# A nanobody against an archaeal glutaredoxin domain

The surface we looked at was a stretch of exposed β-strand, flanked by loops and helices, on a glutaredoxin domain-containing protein from Candidatus Pacearchaeota. A nanobody covered it, mostly with its CDR3 loop and partly with CDR2.

Here is the target: MKIALYSIPNCIHAEAFKIFLKKNNLPHKEIKINNENIHELRKLSFQDKISILKVTKSHGITIFTGFNEYSLNLNIIEHIKKYNPKIRT

And here is the starting nanobody: QVQLVESGGGSVQAGGSLRLSCAASGYSLSNYNMGWFRQAPGKEREGVAALSTRGGSTYYADSVKGRFTVSLDNAKNTVYLQMNSLKPEDTALYYCAAQPLGVITIDADAPGAYWGQGTQVTVSA

The predicted pose of the binder on its target:
Amino acid sequence: MKIALYSIPNCIHAEAFKIFLKKNNLPHKEIKINNENIHELRKLSFQDKISILKVTKSHGITIFTGFNEYSLNLNIIEHIKKYNPKIRT
Amino acid sequence: QVQLVESGGGSVQAGGSLRLSCAASGYSLSNYNMGWFRQAPGKEREGVAALSTRGGSTYYADSVKGRFTVSLDNAKNTVYLQMNSLKPEDTALYYCAAQPLGVITIDADAPGAYWGQGTQVTVSA
């Protein structure tokens, strides 16, 4: 599992993503969005005003457009528990 | 509650085309992102295509890029999968799935998704 955060400056969603990732001890790469790379954000989402989290697994990619803890818990935390039972809380 | 019904499956010779439909009831598809998945006998389920219904962004598995196209008809509350240049390895039970807005995935482990019952596609050599 590889996690990349595409963070817009001063974005409440970016901060929420970081808090969630830190709380759950999830290593990630941060791509800070600026005028030179904002086109990469547009390719991953239709919106260029919201931060995204890109999760890459062996069988696919999941993109979260904006922070939603319910969706993150289901798609990340419950996945980790299912495939790595030793990481249970 | 989202209820999803797939249709349009069938048998076709290699090189042929099929269009699958996924009709939703209970809720508008504009409140979900949609995905197509497939499972061949004895294999794990795999993601095929995904659509951001409000943004229009699409994602495809490498095995179907250039051959399959996902689309949405808001008026009919239906998502389509146009499958062209079909190969025998495309033989599978095809499912549509609905995810909450903010999640777009071709990952077969799509927990919390609402799933249809599937439609069979069989491609003969």

Numbering runs sequentially along each chain, rather than by an antibody scheme. Every structure and every effect on binding you will hear about was computed, so take them as plausible estimates, not measurements.

At the start, CDR3 lay along the target's strand, with binder G102, I104 and I106 pairing backbone to backbone with target T65, I63 and I61. Each mutant was built on the best design so far, the incumbent, and compared with it. All substitutions were in the nanobody.

## D107P

What D107P did to predicted binding was weaken it greatly. This CDR3 aspartate had formed a salt bridge with target K57, hydrogen-bonded to target H59 and rested against target G60. With proline, no reliable complex emerged. Proline removes the charge and constrains the backbone, and either could have mattered. The starting design stayed.

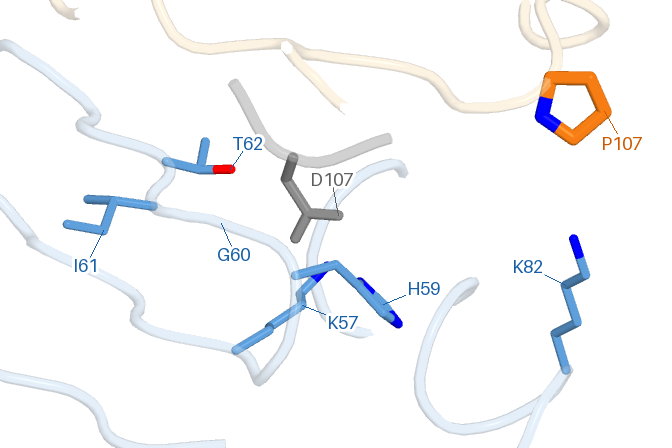
D107P is overlaid on the earlier design's pose near target K57, H59 and G60, with the old side chain gray, the new one orange and target residues blue. Each close-up shows one of several predicted models, with close polar atoms joined by dashes; the description keeps to bonds found in a majority of the models.

## G55Y

Think of G55Y as an upgrade to predicted binding. The CDR2 glycine had only grazed target F46, whereas tyrosine lay against target Q47. The ring presumably filled space that glycine left empty, outweighing a lost contact between binder D107 and target G60. This mutant became the incumbent.

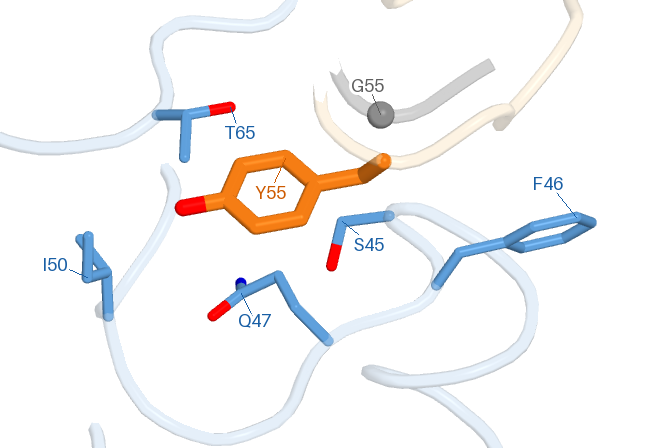
G55Y is shown beside target F46, Q47 and T65.

## I104F

With I104F, modelled binding fell far below the incumbent's. The isoleucine sat in the middle of the paired CDR3 strand, its backbone bonded to target I63. With phenylalanine, the complex could not be placed with confidence. Perhaps the ring was too bulky, or the strand missed a β-branched residue, which favors extended backbones. Isoleucine stayed.

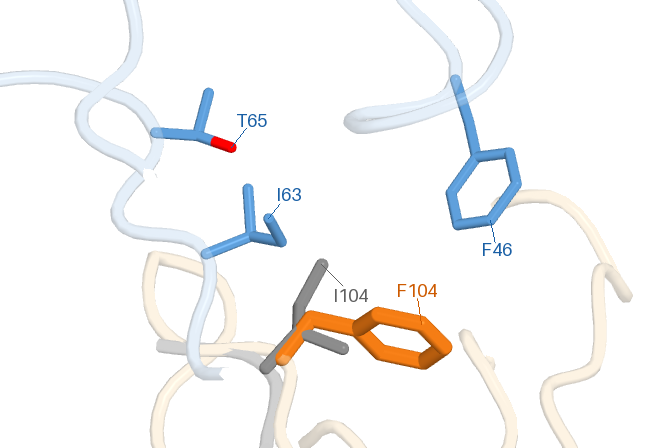
I104F is shown with target F46, I63 and T65.

## G102D

What G102D did to computed binding was strengthen it substantially. Glycine had offered only its backbone bond to target T65. Aspartate kept that, settled against target N68 and hydrogen-bonded to target S71, while binder L101 gained a backbone bond to target T65. A short hydrogen-bond acceptor seemed well suited to this polar patch. The new incumbent carried Y55 and D102.

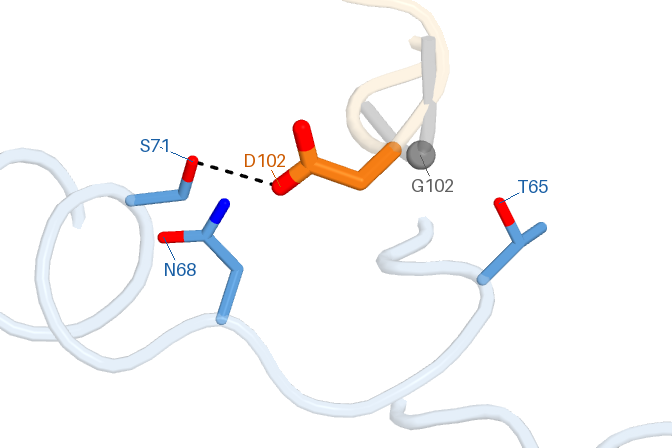
G102D is shown with target T65, N68 and S71.

## Y59R and P111G

Think of Y59R with P111G as a major downgrade to expected binding. In CDR2, arginine kept the tyrosine's hydrogen bond to the backbone of target L44 but lost its packing on target I63. In CDR3, glycine traded the proline's contacts with target L74 and N75 for a backbone bond to that asparagine.

Binder S52, Y55 and I104 gained contact with target F46, while binder S57 left target S45 and binder L101 lost its bond. Giving up both rings probably cost nonpolar packing, but we could not divide the blame. Neither substitution was kept.

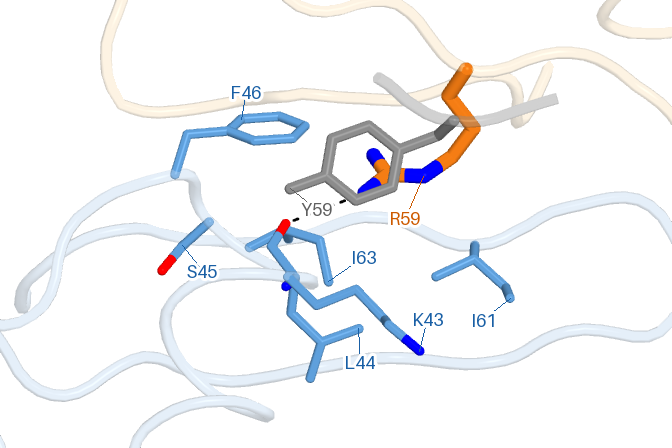
Y59R is shown near target L44, S45, F46 and I63.

## R54L and D109R

With R54L and D109R, predicted binding improved over the incumbent. Position 54, in CDR2, had no lasting target contact as either residue. In CDR3, D109 had by now been only brushing target H59 and Y83; arginine packed against both and hydrogen-bonded to the histidine. Its reach offered a plausible explanation, though the pairing left the credit unresolved. Both substitutions joined the incumbent.

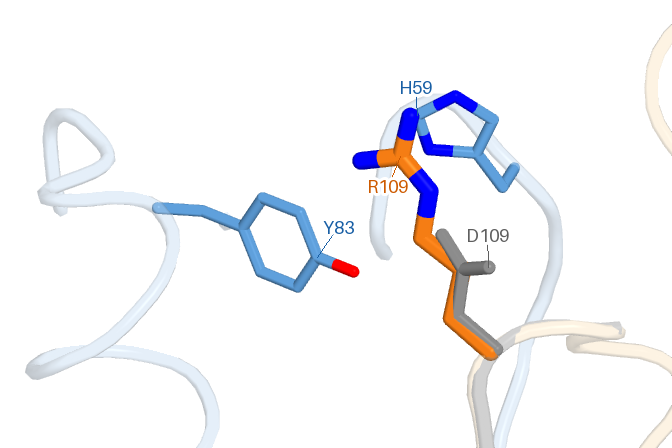
D109R is shown with target H59 and Y83.

## D107N

What D107N did to modelled binding was weaken it severely. The CDR3 aspartate had held its salt bridge to target K57, and asparagine yielded no dependable pose. Notice that asparagine has nearly the same shape but no charge, which suggested that the charge itself mattered. Aspartate stayed.

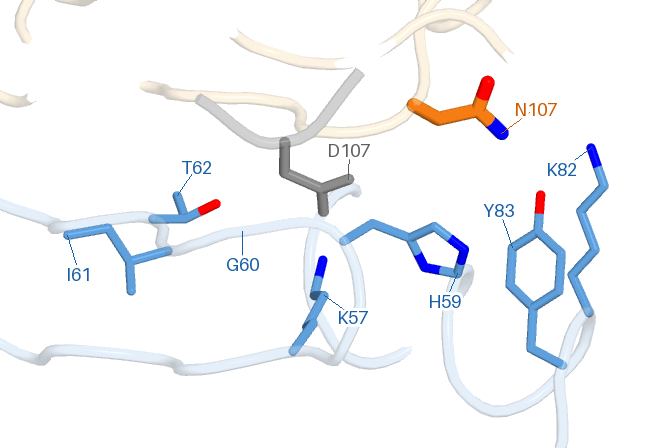
D107N is overlaid on the earlier design's pose near target K57, H59 and K82.

## T105S

Think of T105S as a downgrade to predicted binding. Like threonine, serine in this CDR3 position hydrogen-bonded to target T62 and the backbone of target I61, and packed against that same threonine. The local contacts therefore did not explain the drop. Binder L101 did lose its bond to target T65, so threonine's β-branch may have steadied the strand. We kept threonine.

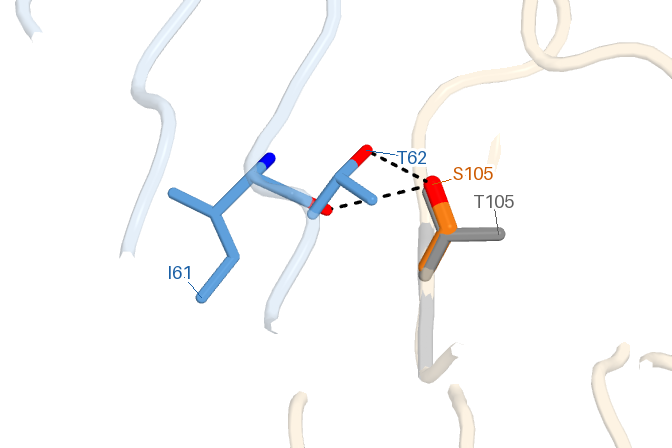
T105S is shown with target I61 and T62.

## D102G and R109E

With D102G and R109E in CDR3, computed binding deteriorated sharply. Glycine retained the backbone pairing with target T65 but gave up target N68 and S71, and the bond from binder L101 vanished too. Glutamate replaced the arginine's contacts at target H59 and Y83 with a hydrogen bond to the tyrosine. Undoing G102D likely hurt, though the glutamate's share was unknown. The incumbent stood.

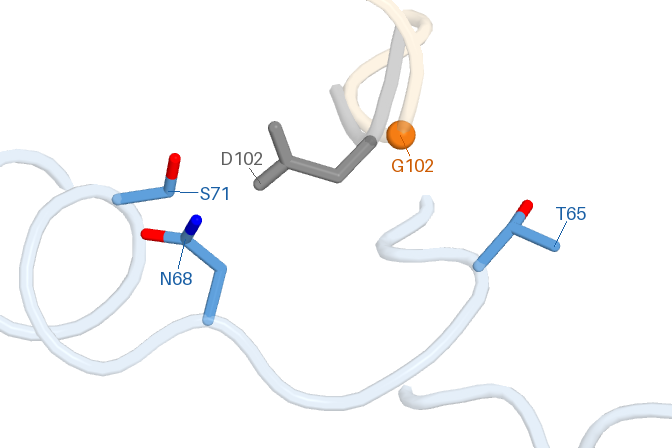
D102G is shown with target T65, N68 and S71.

## Y55W

What Y55W did to predicted binding was leave it about as it was. The CDR2 tyrosine had by then been touching target Q47 and T65, and tryptophan touched only the glutamine. Apparently another large aromatic could serve here, with no benefit from the extra size. Tyrosine remained.

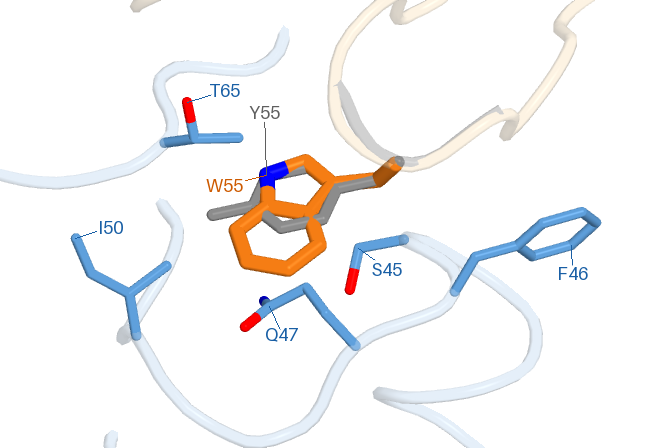
Y55W is shown with target F46, Q47 and T65.

## G56A

Think of G56A as a steep downgrade to modelled binding. This CDR2 glycine had just skimmed target F46. Alanine made no consistent contact, and binder L101 lost its bond to target T65. Such small contact changes hardly accounted for the result; perhaps the loop needed a backbone shape that only glycine adopts easily. Glycine stayed.

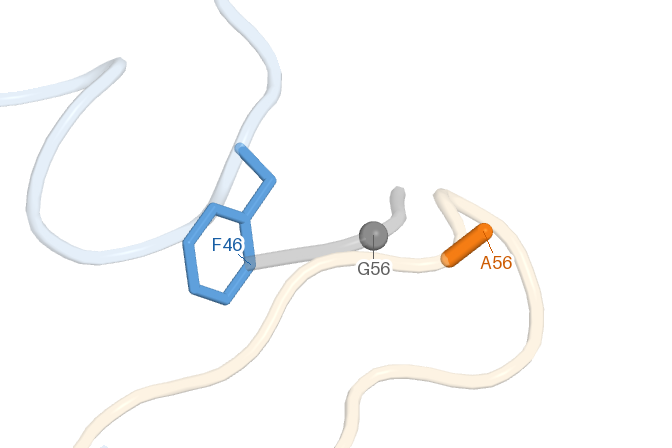
G56A is shown beside target F46.

## R109N

With R109N, expected binding fell below the incumbent's. Arginine had reached from CDR3 to bond with target H59 and lie against it and target Y83. The shorter asparagine scarcely met either, and binder L101 again lost its bond. This lone substitution supported a real role for the arginine, which we retained.

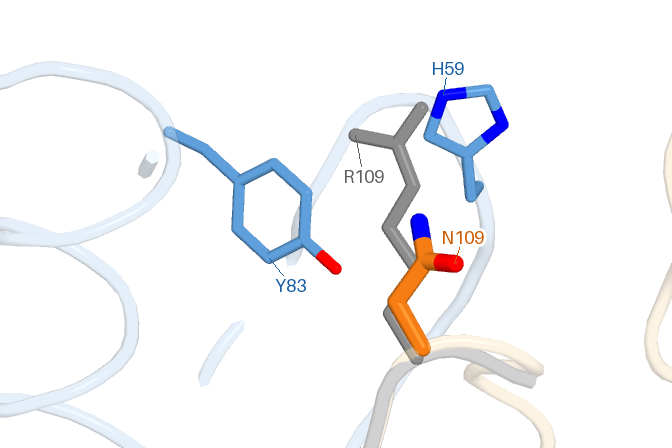
R109N is shown with target H59 and Y83.

## I104L and D107K

What I104L and D107K together did to predicted binding was weaken it drastically. The backbone pairing with target I63 and the salt bridge to target K57 gave way to a complex with no trustworthy arrangement. Lysine would have put a positive charge opposite another, a likely problem given the earlier mutants at 107. We could not judge leucine separately, and neither CDR3 substitution was kept.

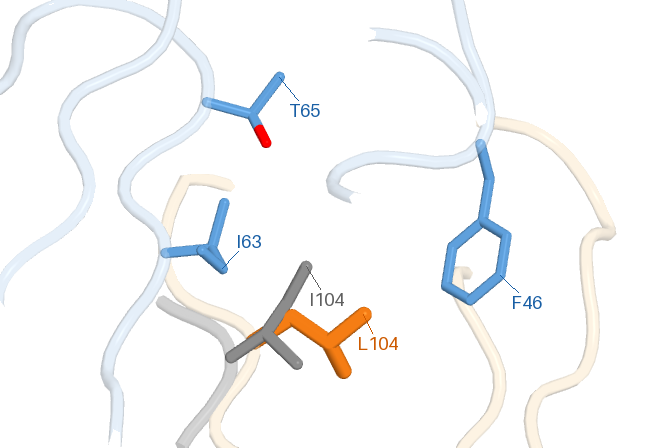
I104L is shown with target F46, I63 and T65.

## Y55F and I106N

Think of Y55F with I106N as a large downgrade to computed binding. Phenylalanine in CDR2 did not sustain the tyrosine's contacts with target Q47 and T65. Asparagine in CDR3 kept the backbone pairing with target I61, but exchanged packing on that residue for a hydrogen bond to its backbone. Binder S57 and L101 also lost their contacts with target S45 and T65. Lost packing at either site could have been responsible. The incumbent held.

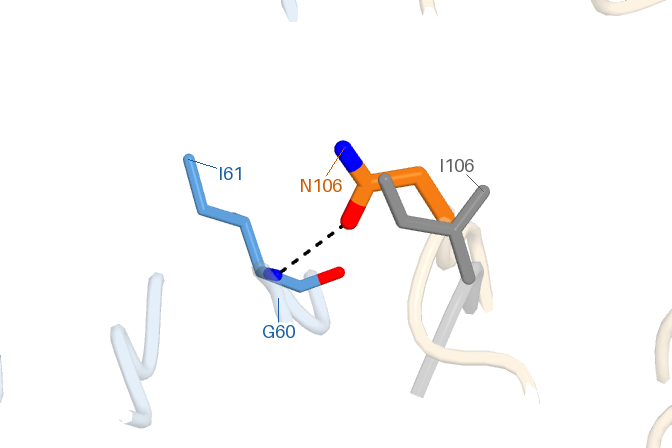
I106N is shown with target G60 and I61.

## Y55S and R109E

With Y55S and R109E, modelled binding dropped far below the incumbent's. Serine in CDR2 left target Q47 and T65 and barely reached target F46, while binder S57 came away from target S45. Glutamate in CDR3 abandoned target H59 and Y83 for a salt bridge with target K57 and a hydrogen bond to target H79. Those attractive-looking bonds evidently did not offset the combined losses, and both substitutions were dropped.

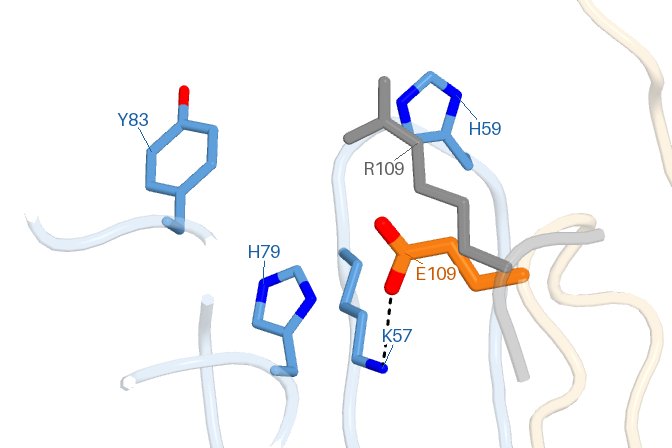
R109E is shown with target K57, H59, H79 and Y83.

## D102Y

What D102Y did to predicted binding was weaken it markedly. Tyrosine preserved the CDR3 backbone bond to target T65 but lost the aspartate's contacts with target N68 and S71. Since neither glycine nor tyrosine engaged that patch, it seemed to call for a compact polar group. Aspartate stayed.

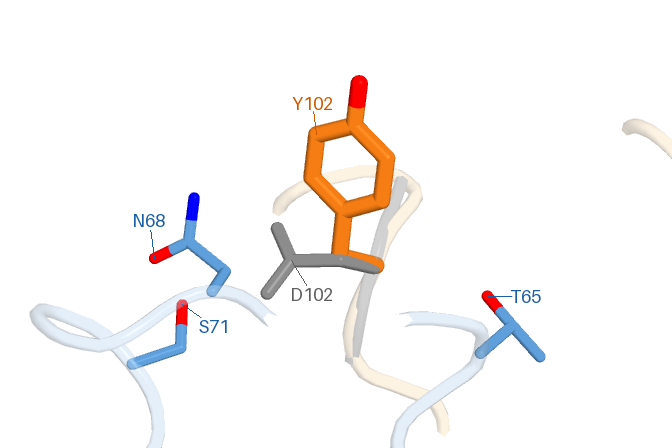
D102Y is shown with target T65, N68 and S71.

## A110I

Think of A110I as a downgrade to expected binding. The CDR3 alanine had hardly touched target N75. Isoleucine packed against it, and binder D107 gained a hydrogen bond to target H59. However, binder R109 lost its bond to that histidine, P111 lost target N75, and L101 lost target T65. The added bulk seemingly displaced its neighbors, so alanine remained.

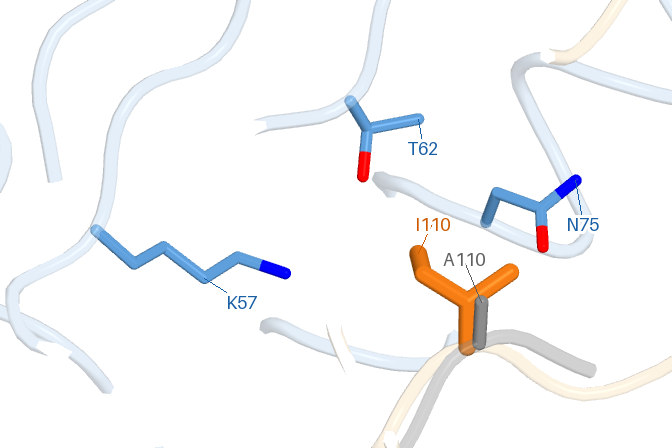
A110I is shown with target K57, T62 and N75.

## A110D and P111E

With A110D and P111E, predicted binding fell far short of the incumbent's. In CDR3, alanine had sat at the edge of target N75, and proline against target L74 and N75. The acidic pair produced no credible pose. Charges may have suited this partly nonpolar spot poorly, or the loop may have needed proline's rigidity. Neither was kept.

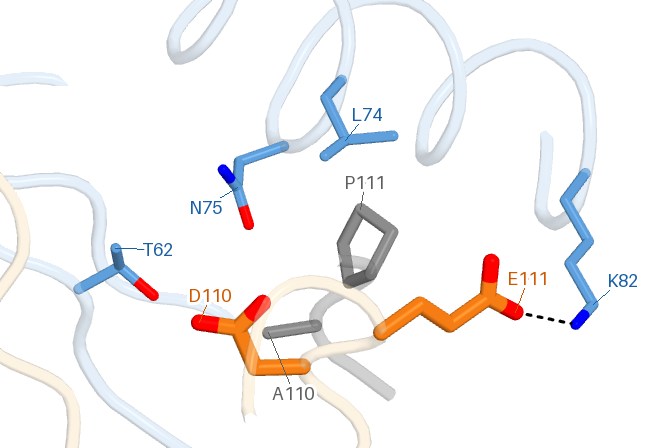
A110D and P111E are shown near target L74, N75 and K82.

## The resulting design

The best design carried R54L, G55Y, G102D and D109R. It had a confidently modelled interface and was predicted to bind far better than the starting nanobody.

Here is its sequence: QVQLVESGGGSVQAGGSLRLSCAASGYSLSNYNMGWFRQAPGKEREGVAALSTLYGSTYYADSVKGRFTVSLDNAKNTVYLQMNSLKPEDTALYYCAAQPLDVITIDARAPGAYWGQGTQVTVSA

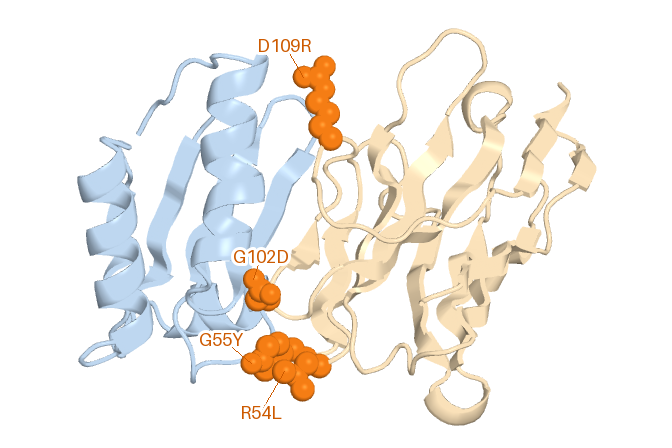
The whole final complex is shown with the target pale blue, the binder pale orange and side chains that differ from the start as orange spheres.

## What this target wants

So what did the predictions favor? At the center, they favored a CDR3 strand paired with target I61, I63 and T65, with binder V103 against target F64 and the β-branched I104, T105 and I106 left in place. At one end they favored a short acid at binder 102 for target N68 and S71. At the other they favored aspartate at 107 for target K57, and the long arginine at 109 for target H59 and Y83.

Around that core, they favored tyrosine or tryptophan at binder 55 against target Q47, glycine at 56 and a small residue at 110. Binder Y59 and P111, resting on target I63 and L74 respectively, also looked worth keeping, although they, like I106, were changed only in pairs.

The predictions argued against removing the charge at 107, putting aromatic rings at 102 or 104, and trading established packing for new polar bonds. A new contact looked most useful when its neighbors stayed in place.